# Reading a minibinder interface on a PilZ domain, swap by swap

The residue to look at first on this target is a tyrosine on an exposed strand. It is a broad aromatic ring with a polar hydroxyl at its tip, so a binder can both cover it and hydrogen-bond to it. The target is a PilZ domain-containing protein from *Geomonas*, and the chain shown may be one domain of it. PilZ domains are best known for sensing the bacterial messenger cyclic di-GMP. The structures and binding outcomes below all came from a prediction model; none was measured.

Target sequence: MRDYINRKSVRYQGQIPVEVKQGMGLTRNFSTSGIYFVTDQPVALDERLEVVMLLDYQHIGQRVRLHCMSDVVRVEPCDELLGVAVAVEGCRFELVMEDVEAPRVDGGPCGHA

Starting binder, a 69-residue minibinder: QNKKKKKKRIILEFKNFKDFKKMAKKEIKKLSKKDKRKLKKILKKMIKSGKYKGIKELMFRPLYEALNQ

This is the structural model for those sequences.
């Protein structure tokens, strides 16, 4: 008997840009177990797919990439695009820090010697 | 010519979200003390910004709490 069902995964609504294959998409909702997104890329049922969620915090100069390894569980028409539901198996959180420089160690190893 | 600026990345790997807090603690232990401090500051700013509420609640807030342990 799993308490997980009673605590249920929360499903969040939100539009986050994603990279899929050689193109782009946009999420509509997601939870800990899956992502639903719309894309111009061809996607097939049961395909293994990497979905990279792009989180941009331009105002603080930060960018996060969530590389989600997933399996396609549903593909449906969405106007001129495809609506795709994937089951997420795992992800890699990548934070790129713009390290402005090494510390100001300009005197070299021994400046006063 | 002093050292040029370097790009740094913090990478945390999660096999799934079922045990996210447990895996977060494991991944955080792999980071240097310096990188933990940087990550903590950045997470705080991202959480305060309020952007991407779902990811904030699912990942950033638990990750920030794990860094405070």
């Amino acid at each position: 008997m799993r308490d997980y069902i009673n605590r249920k995964s929360v499903r969040y609504q939100g539009q986050i840009p994603v990279e899929v294959k050689q193109g782009m998409g946009l999420t509509r909702n997601f939870s800990t177990s899956g992502i639903y997104f719309v894309t111009d890329q061809p996607v097939a049922l049961d395909e293994r797919l990497e979905v990279v969620m792009l989180l941009d915090y331009q105002h603080i100069g930060q960018r996060v990439r969530l590389h989600c390894m997933s399996d396609v569980v549903r593909v449906e028409p969405c106007d001129e695009l495809l609506g795709v539901a994937v089951a997420v198996e795992g992800c890699r959180f990548e934070l790129v820090m713009e390290d402005v420089e090494a510390p100001r160690v300009d005197g070299g190893p021994c400046g006063h010697a | 010519q002093n050292k040029k600026k370097k790009k740094k990345r913090i990478i945390l790997e999660f096999k799934n979200f079922k045990d996210f807090k447990k895996m977060a603690k494991k991944e955080i232990k792999k980071l240097s003390k310096k990188d933990k401090r940087k990550l903590k500051k950045i997470l705080k700013k991202m959480i305060k910004s309020g952007k991407y509420k779902g990811i904030k609640e699912l990942m950033f807030r638990p990750l920030y709490e794990a860094l405070n342990q």

That tyrosine was the target's Tyr57. In the starting model, the binder's Met46, Ser49, Lys51, Tyr52 and Phe60 gathered around it. Nearby, binder strand 1 (residues 9 to 14) ran along the target strand holding Cys91, Phe93 and Leu95, joined to it by backbone hydrogen bonds. Binder helices 2 and 3 covered the greasy surface beside it. Each variant below was compared with the reference, meaning the best design so far. All swaps are in the binder.

## 1. K8L + R9K + M46V + K51S

Lys8 made a backbone hydrogen bond to the target's Met97, and Arg9 a salt bridge to its Glu94. Met46 packed against target Tyr57 and Val64, while Lys51 touched Tyr57 and hydrogen-bonded to the backbone of Asp56.

The combination is predicted to weaken binding, so the reference stayed. Leu8 kept its backbone bond and Lys9 its salt bridge. Val46, however, lost Val64, and Ser51 lost the bond to Asp56. Shorter side chains at 46 and 51 probably reached less of the target.

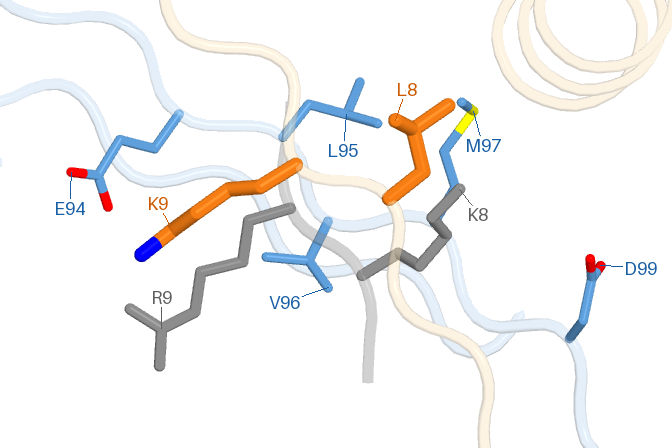
Close-up of R9K and K8L near target Glu94, Leu95, Val96, Met97 and Asp99, with the old side chains gray, the new ones orange and the target's residues blue. These views use one predicted model apiece and draw its polar contacts as dashes; a bond that most other predictions lack is treated as absent in the text.

## 2. I11E + E13M + Y52L

Ile11 and Glu13, both on strand 1, packed against the target's Arg92. Tyr52, in the loop before helix 3, covered target Ile16, Leu55 and Tyr57 and hydrogen-bonded to the backbone of Asp56.

Predicted affinity is lower than the reference's, which was kept. Glu11 gained a salt bridge to Arg92 but sat close to the like-charged Glu94. Leu52 held the same greasy neighbors without the hydrogen bond, which a leucine side chain cannot make. That loss may have contributed.

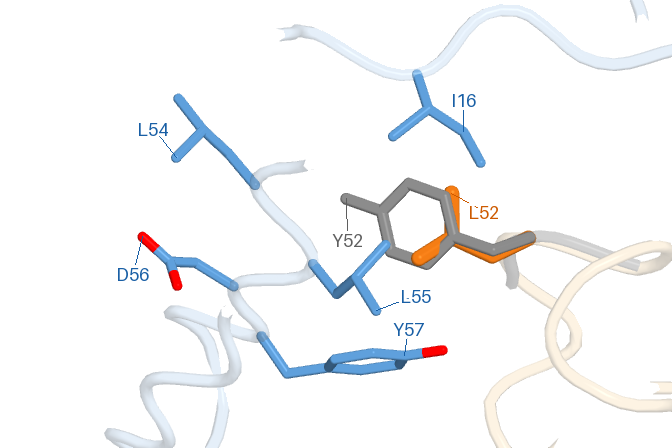
Close-up of Y52L with target Ile16, Leu54, Leu55, Asp56 and Tyr57.

## 3. L12R + F17K + G54S + F60M

Leu12 sat mid-strand, packed on the target's Phe93 and paired with its backbone. Phe17 covered target Thr32 and Cys91, Gly54 lay near Tyr12 and Phe30, and Phe60 filled the space between Leu55, Tyr57, Val64 and Phe93.

This variant is predicted to be severely damaging, and the reference was unchanged. The model offered no reliable placement, so there are no new contacts to interpret. Two positive charges replacing greasy side chains are a plausible cause, though the four swaps cannot be separated.

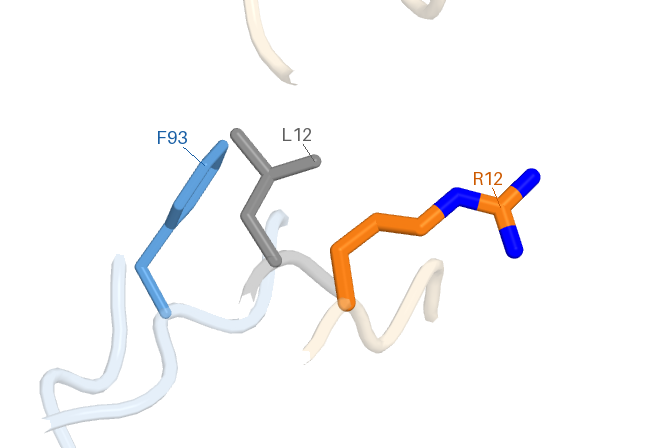
Close-up of L12R with target Phe93.

## 4. K5A + K7L + E13K + E57D

These positions lay toward the rim. Lys5 touched the target's Val100, Lys7 touched Val96, Glu13 packed on Arg92, and Glu57 came near Tyr12.

The set is predicted to be tolerated, with affinity about level, and the reference was retained. Ala5 and Asp57 made no lasting contact, Leu7 reached Val96 and Glu98, and Lys13 still lay along Arg92 despite the matching charge. The contacts given up were light ones, which probably explains the small effect.

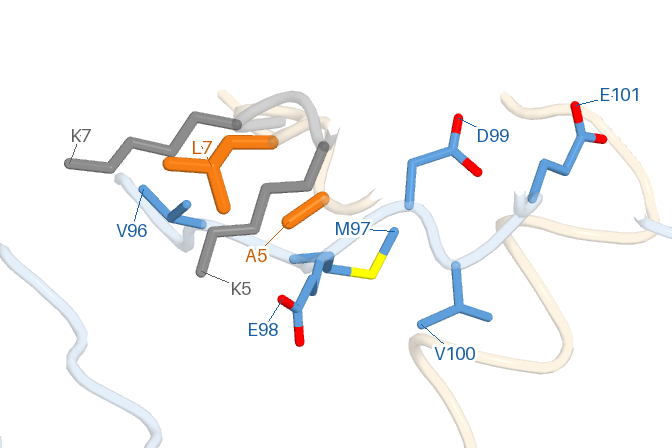
Close-up of K7L and K5A with target Val96, Met97, Glu98, Asp99, Val100 and Glu101.

## 5. K6L + D35V + M46F + L63V

Lys6 shared a backbone hydrogen bond with the target's Asp99. Asp35 was near Met97, Met46 packed on Tyr57 and Val64, and Leu63 sat at the edge of Phe93.

The swaps are predicted to diminish binding greatly, leaving the reference in place. Again the model could not settle on a placement, so the contacts do not say which swap mattered. A bulky, rigid phenylalanine at 46 is one suspect.

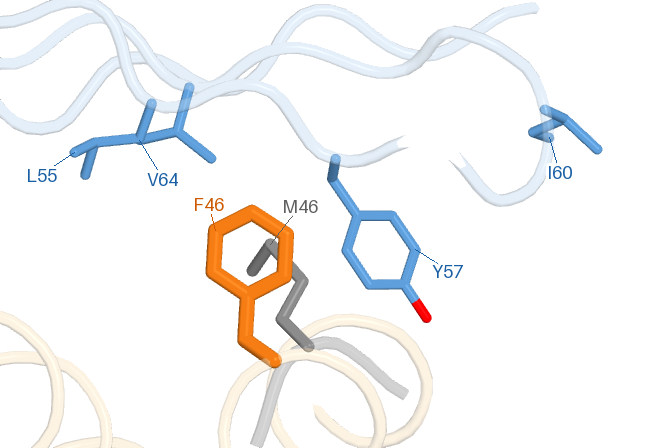
Close-up of M46F with target Leu55, Tyr57, Ile60 and Val64.

## 6. M46L + G54M + L58H

Met46 again started on the target's Tyr57 and Val64. Gly54 lay near Tyr12 and Phe30, and Leu58 packed on both.

Together the swaps are expected to hurt binding, and the reference held. Leu46 kept its neighbors and added Gln62, while Met54 spread over Val10, Tyr12, Phe30 and Ser31. His58 was left touching only Thr32. Trading a greasy side chain for a more polar one beside two aromatic rings is the likeliest weakness.

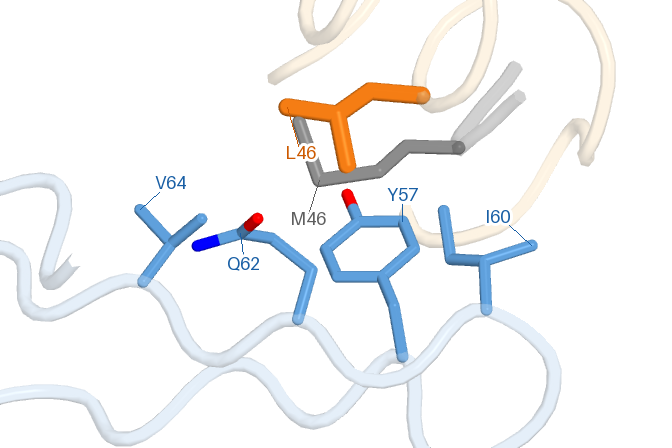
Close-up of M46L with target Tyr57, Ile60, Gln62 and Val64.

## 7. K8I + F14H + K15Y

Lys8 contributed its backbone bond to the target's Met97. Phe14, at the end of strand 1, paired with the backbone of Cys91 and packed on it. Lys15 passed near Glu89 and Gly90.

The result is predicted to be strongly damaging, so nothing was carried forward. Yet the listed contacts survived: Ile8 even packed on Met97, and His14 stayed on Cys91. The contacts therefore do not explain the size of the drop, although histidine is more polar than the phenylalanine it replaced.

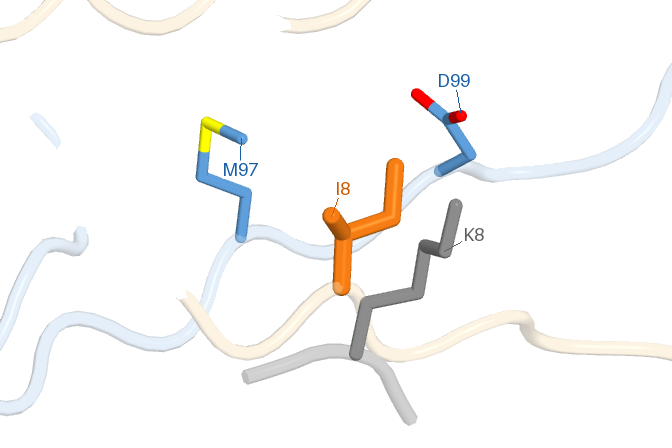
Close-up of K8I with target Met97 and Asp99.

## 8. K5R + E13F + F14V

Lys5 touched the target's Val100, Glu13 packed on Arg92, and Phe14 both paired with and packed on Cys91.

Predicted affinity is far lower, and the reference remained. Arg5 gained a salt bridge to Glu98 and Phe13 still covered Arg92. Val14 kept the backbone bond but lost its side-chain packing on Cys91, probably because it is so much smaller than phenylalanine.

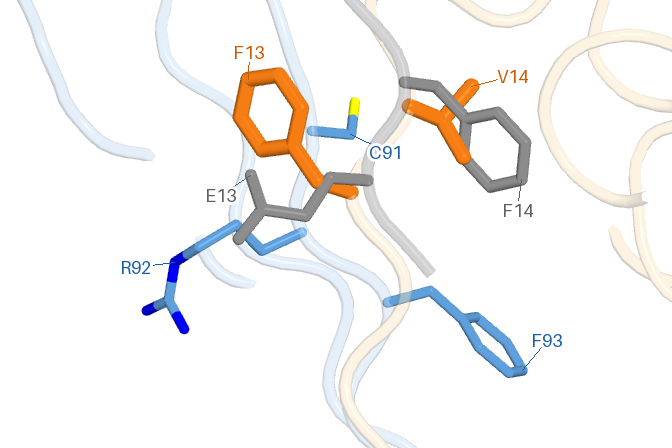
Close-up of F14V and E13F with target Cys91, Arg92 and Phe93.

## 9. K18S + L39R + I55R

Lys18 had no steady contact with the target. Leu39, on helix 2, came near its Phe93 and Leu95. Ile55, on helix 3, was buried among Phe30, Met53, Leu55 and Leu66.

This variant is predicted to weaken binding severely; the reference was kept. No dependable placement emerged. The likely reason is charge, since arginine at 55 would face four nonpolar target side chains, but L39R could share the blame.

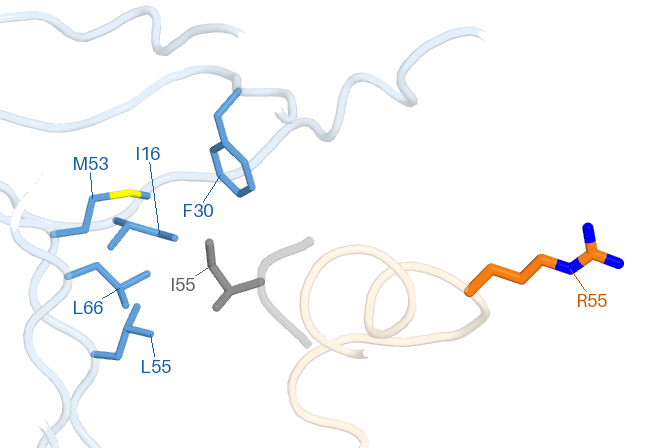
Close-up of I55R, with the variant laid onto the earlier design's pose, and target Ile16, Phe30, Met53, Leu55 and Leu66.

## 10. L12T + F14S + F17E + M46Y

Leu12 packed on the target's Phe93, Phe14 on Cys91, Phe17 on Thr32 and Cys91, and Met46 on Tyr57 and Val64.

The four swaps are predicted to be highly damaging, and the reference stood. Thr12 and Ser14 kept their backbone bonds but lost their side-chain packing. Glu17 only grazed Thr32, and Tyr46 lost Tyr57. Small or polar side chains probably left the greasy strand poorly covered, even with the backbone pairing intact.

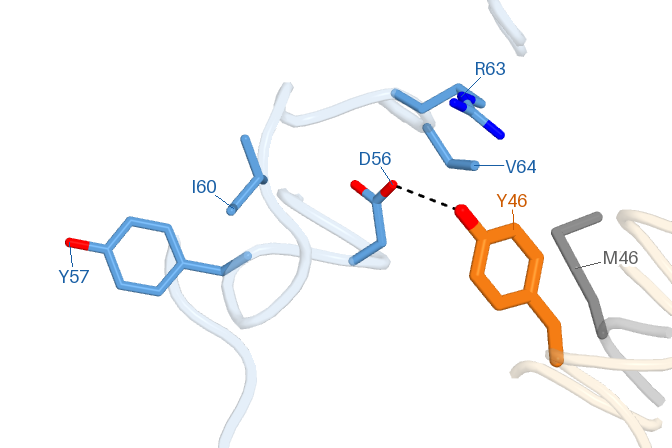
Close-up of M46Y with target Asp56, Tyr57, Ile60, Arg63 and Val64.

## 11. N2L + L12T + F17L + M59F

Asn2 touched nothing steadily. Leu12 lay on the target's Phe93, Phe17 on Thr32 and Cys91, and Met59 on Leu66 and Phe93.

This set is expected to hurt, and the reference was not replaced. Phe59 kept both of its neighbors, but Thr12 lost its packing on Phe93 and Leu17 lost Cys91. Reduced greasy contact at 12 and 17 is a reasonable explanation.

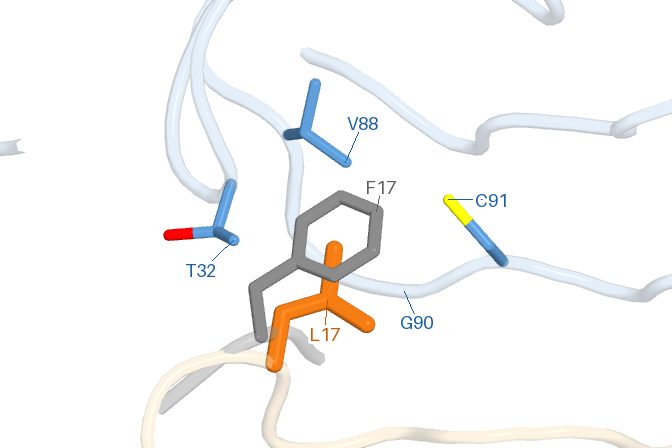
Close-up of F17L with target Thr32, Val88, Gly90 and Cys91.

## 12. L39E + K53M + E57H + L63F

Leu39 hovered near the target's Phe93 and Leu95, Glu57 near Tyr12, and Leu63 near Phe93. Lys53 had no steady contact.

The variant is predicted to diminish binding, so the reference carried on. His57 now packed on Tyr12, but Glu39 was left only near Leu95, and neighboring Ile42 and Met46 each lost a contact. An acid facing a nonpolar patch probably fits badly.

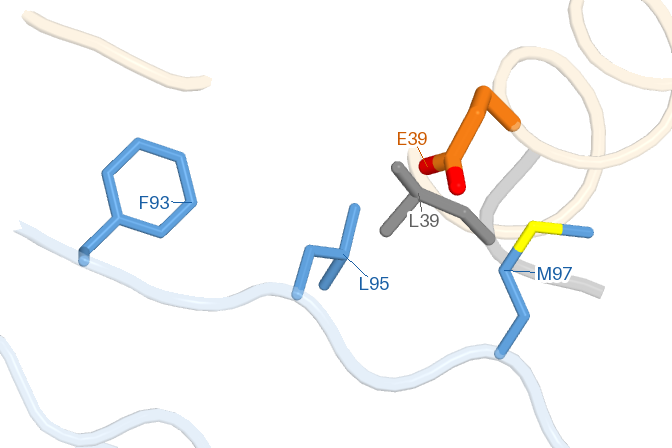
Close-up of L39E with target Phe93, Leu95 and Met97.

## 13. L12P + L39I + I42T

Leu12 packed on and paired with the target's Phe93. Leu39 lay near Phe93 and Leu95, and Ile42 covered Gln62, Leu95 and Met97.

Predicted affinity is much lower, and the reference was untouched. Pro12 kept its contacts and Ile39 packed on Leu95, but Thr42 held only Gln62. The smaller, more polar threonine is a likely contributor, as is a rigid proline within a strand.

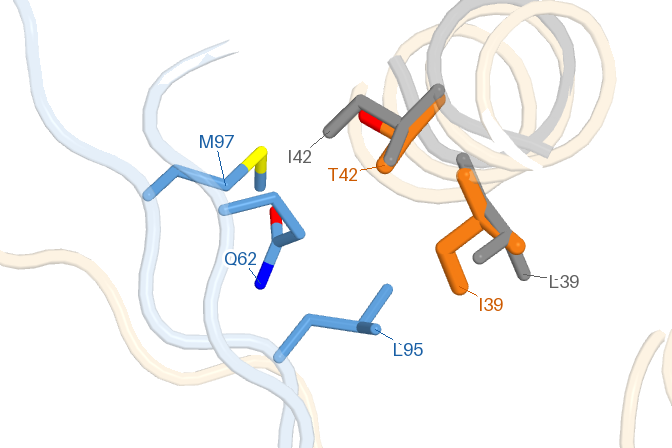
Close-up of I42T and L39I, with the old binder laid onto the new pose, and target Gln62, Leu95 and Met97.

## 14. M46L + Y52D + F60Y

All three positions surrounded the target's Tyr57. Met46 packed on it and Val64. Tyr52 covered it with Ile16 and Leu55 and bonded to the backbone of Asp56. Phe60 packed on Leu55, Tyr57, Val64 and Phe93.

The trio is predicted to strengthen binding, and all three swaps entered the reference. Asp52 and Tyr60 each formed a hydrogen bond to Tyr57, and Tyr60 stayed packed on Tyr57, Val64 and Phe93. Leu46 touched Tyr57 and Ile60. Polar partners for the tyrosine's hydroxyl are the likely gain.

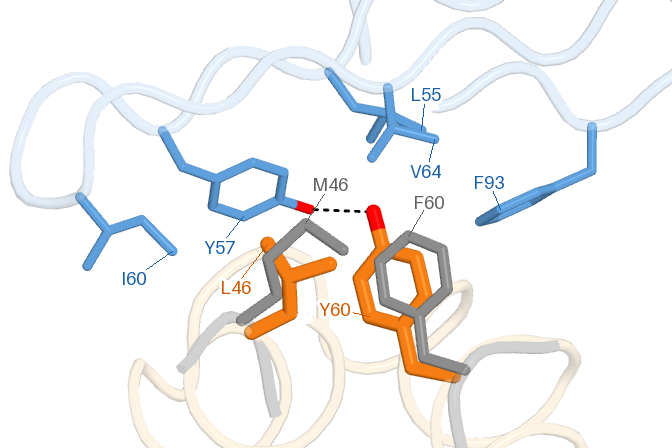
Close-up of F60Y and M46L with target Leu55, Tyr57, Ile60, Val64 and Phe93.

## 15. F17M + L58M + L63I + A66V

In the updated reference, Phe17 packed on the target's Thr32, Gly90 and Cys91, Leu58 on Tyr12, Phe30 and Ser31, and Leu63 on Phe93. Ala66 touched nothing steadily.

The combination is predicted to boost binding, and all four swaps joined the reference. Met17 added a backbone hydrogen bond to Glu89 and kept Gly90 and Cys91. Met58 extended to Thr32, and Ile63 stayed on Phe93. Long, flexible, greasy methionines probably suited these surfaces, though no single swap was isolated.

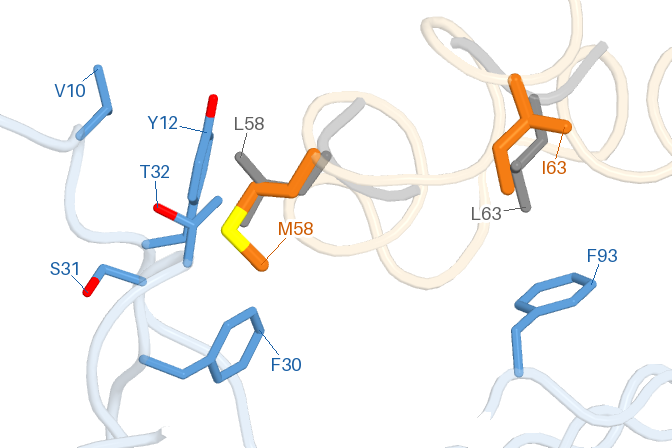
Close-up of L58M and L63I with target Val10, Tyr12, Phe30, Ser31, Thr32 and Phe93.

## 16. K3S + I11V + I42V

Lys3 had no steady contact. Ile11 packed on the target's Arg92, and Ile42 on Gln62, Leu95 and Met97.

These swaps are predicted to be neutral overall, and the reference was left as it was. Val11 and Val42 kept every listed contact, most likely because valine is only slightly smaller than isoleucine and just as greasy.

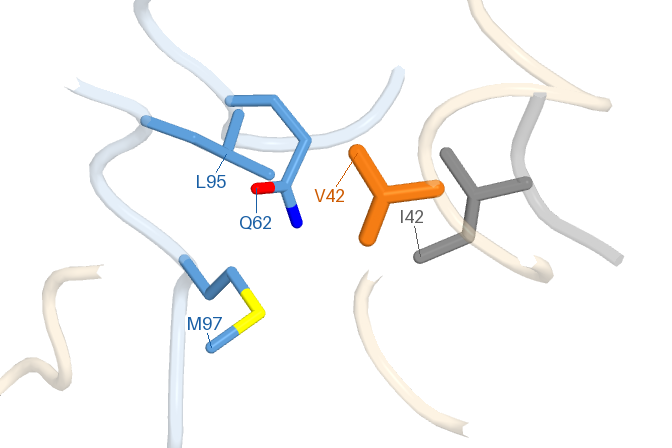
Close-up of I42V with target Gln62, Leu95 and Met97.

## 17. K8L + D52S + E57I + I63V

Lys8 paired with and packed on the target's Met97. Asp52 hydrogen-bonded to Tyr57 and packed on it and Leu55. Glu57 lay on Tyr12, and Ile63 on Phe93.

The group is predicted to weaken binding, so the reference was kept. Leu8 and Ile57 held their contacts, but Ser52 lost the hydrogen bond and Val63 lost Phe93. Shorter side chains at 52 and 63 are the probable reason.

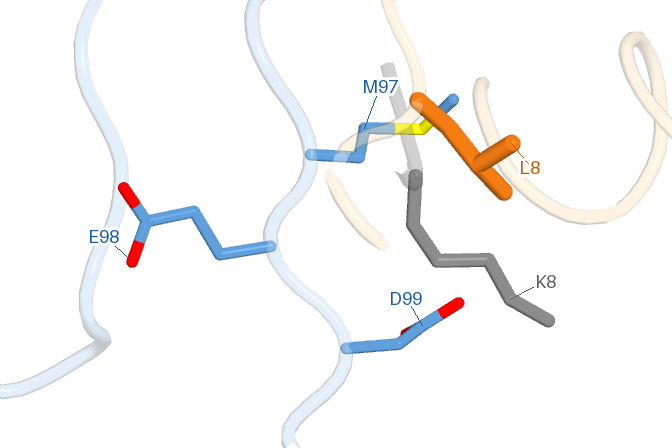
Close-up of K8L with target Met97, Glu98 and Asp99.

## The final design and what this target wants

The overall best was the variant 15 design, carrying M46L + Y52D + F60Y + F17M + L58M + L63I + A66V. Its predicted affinity is far higher than the starting binder's.

Final binder sequence: QNKKKKKKRIILEFKNMKDFKKMAKKEIKKLSKKDKRKLKKILKKLIKSGKDKGIKEMMYRPIYEVLNQ

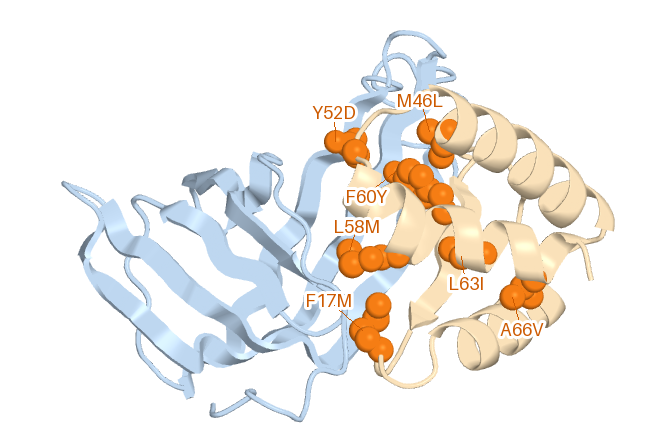
The whole final complex, with the target pale blue, the binder pale orange and the side chains that differ from the start shown as orange spheres.

The predictions favor a binder that pairs its first strand with the target's Cys91 to Leu95 strand and keeps greasy side chains on it. Leucine at 12 and phenylalanine at 14 were never bettered: every variant that changed either one fell, even when the backbone hydrogen bonds survived. Those bonds alone did not seem to be enough.

Around Tyr57, the favored pattern was mixed: aspartate at 52 and tyrosine at 60 to hydrogen-bond, with a greasy residue at 46. Leucine at 46 appeared in both a weaker and a stronger variant, so its own effect stays open.

Helix 3 called for nonpolar side chains: isoleucine at 55, methionine at 58 and isoleucine at 63, facing Phe30, Tyr12 and Phe93 of the target. On helix 2, position 42 accepted isoleucine or valine, while the variant with threonine did poorly. Position 17 looked best with methionine; lysine, glutamate and leucine there all came in losing sets.

The main things to avoid are charges facing the greasy center and small or polar replacements at 12, 14 and 42. The rim was more forgiving, as the neutral set at 5, 7, 13 and 57 showed, though other swaps at those positions appeared in weaker variants. Because nearly every swap came in company, these are leanings to test one at a time.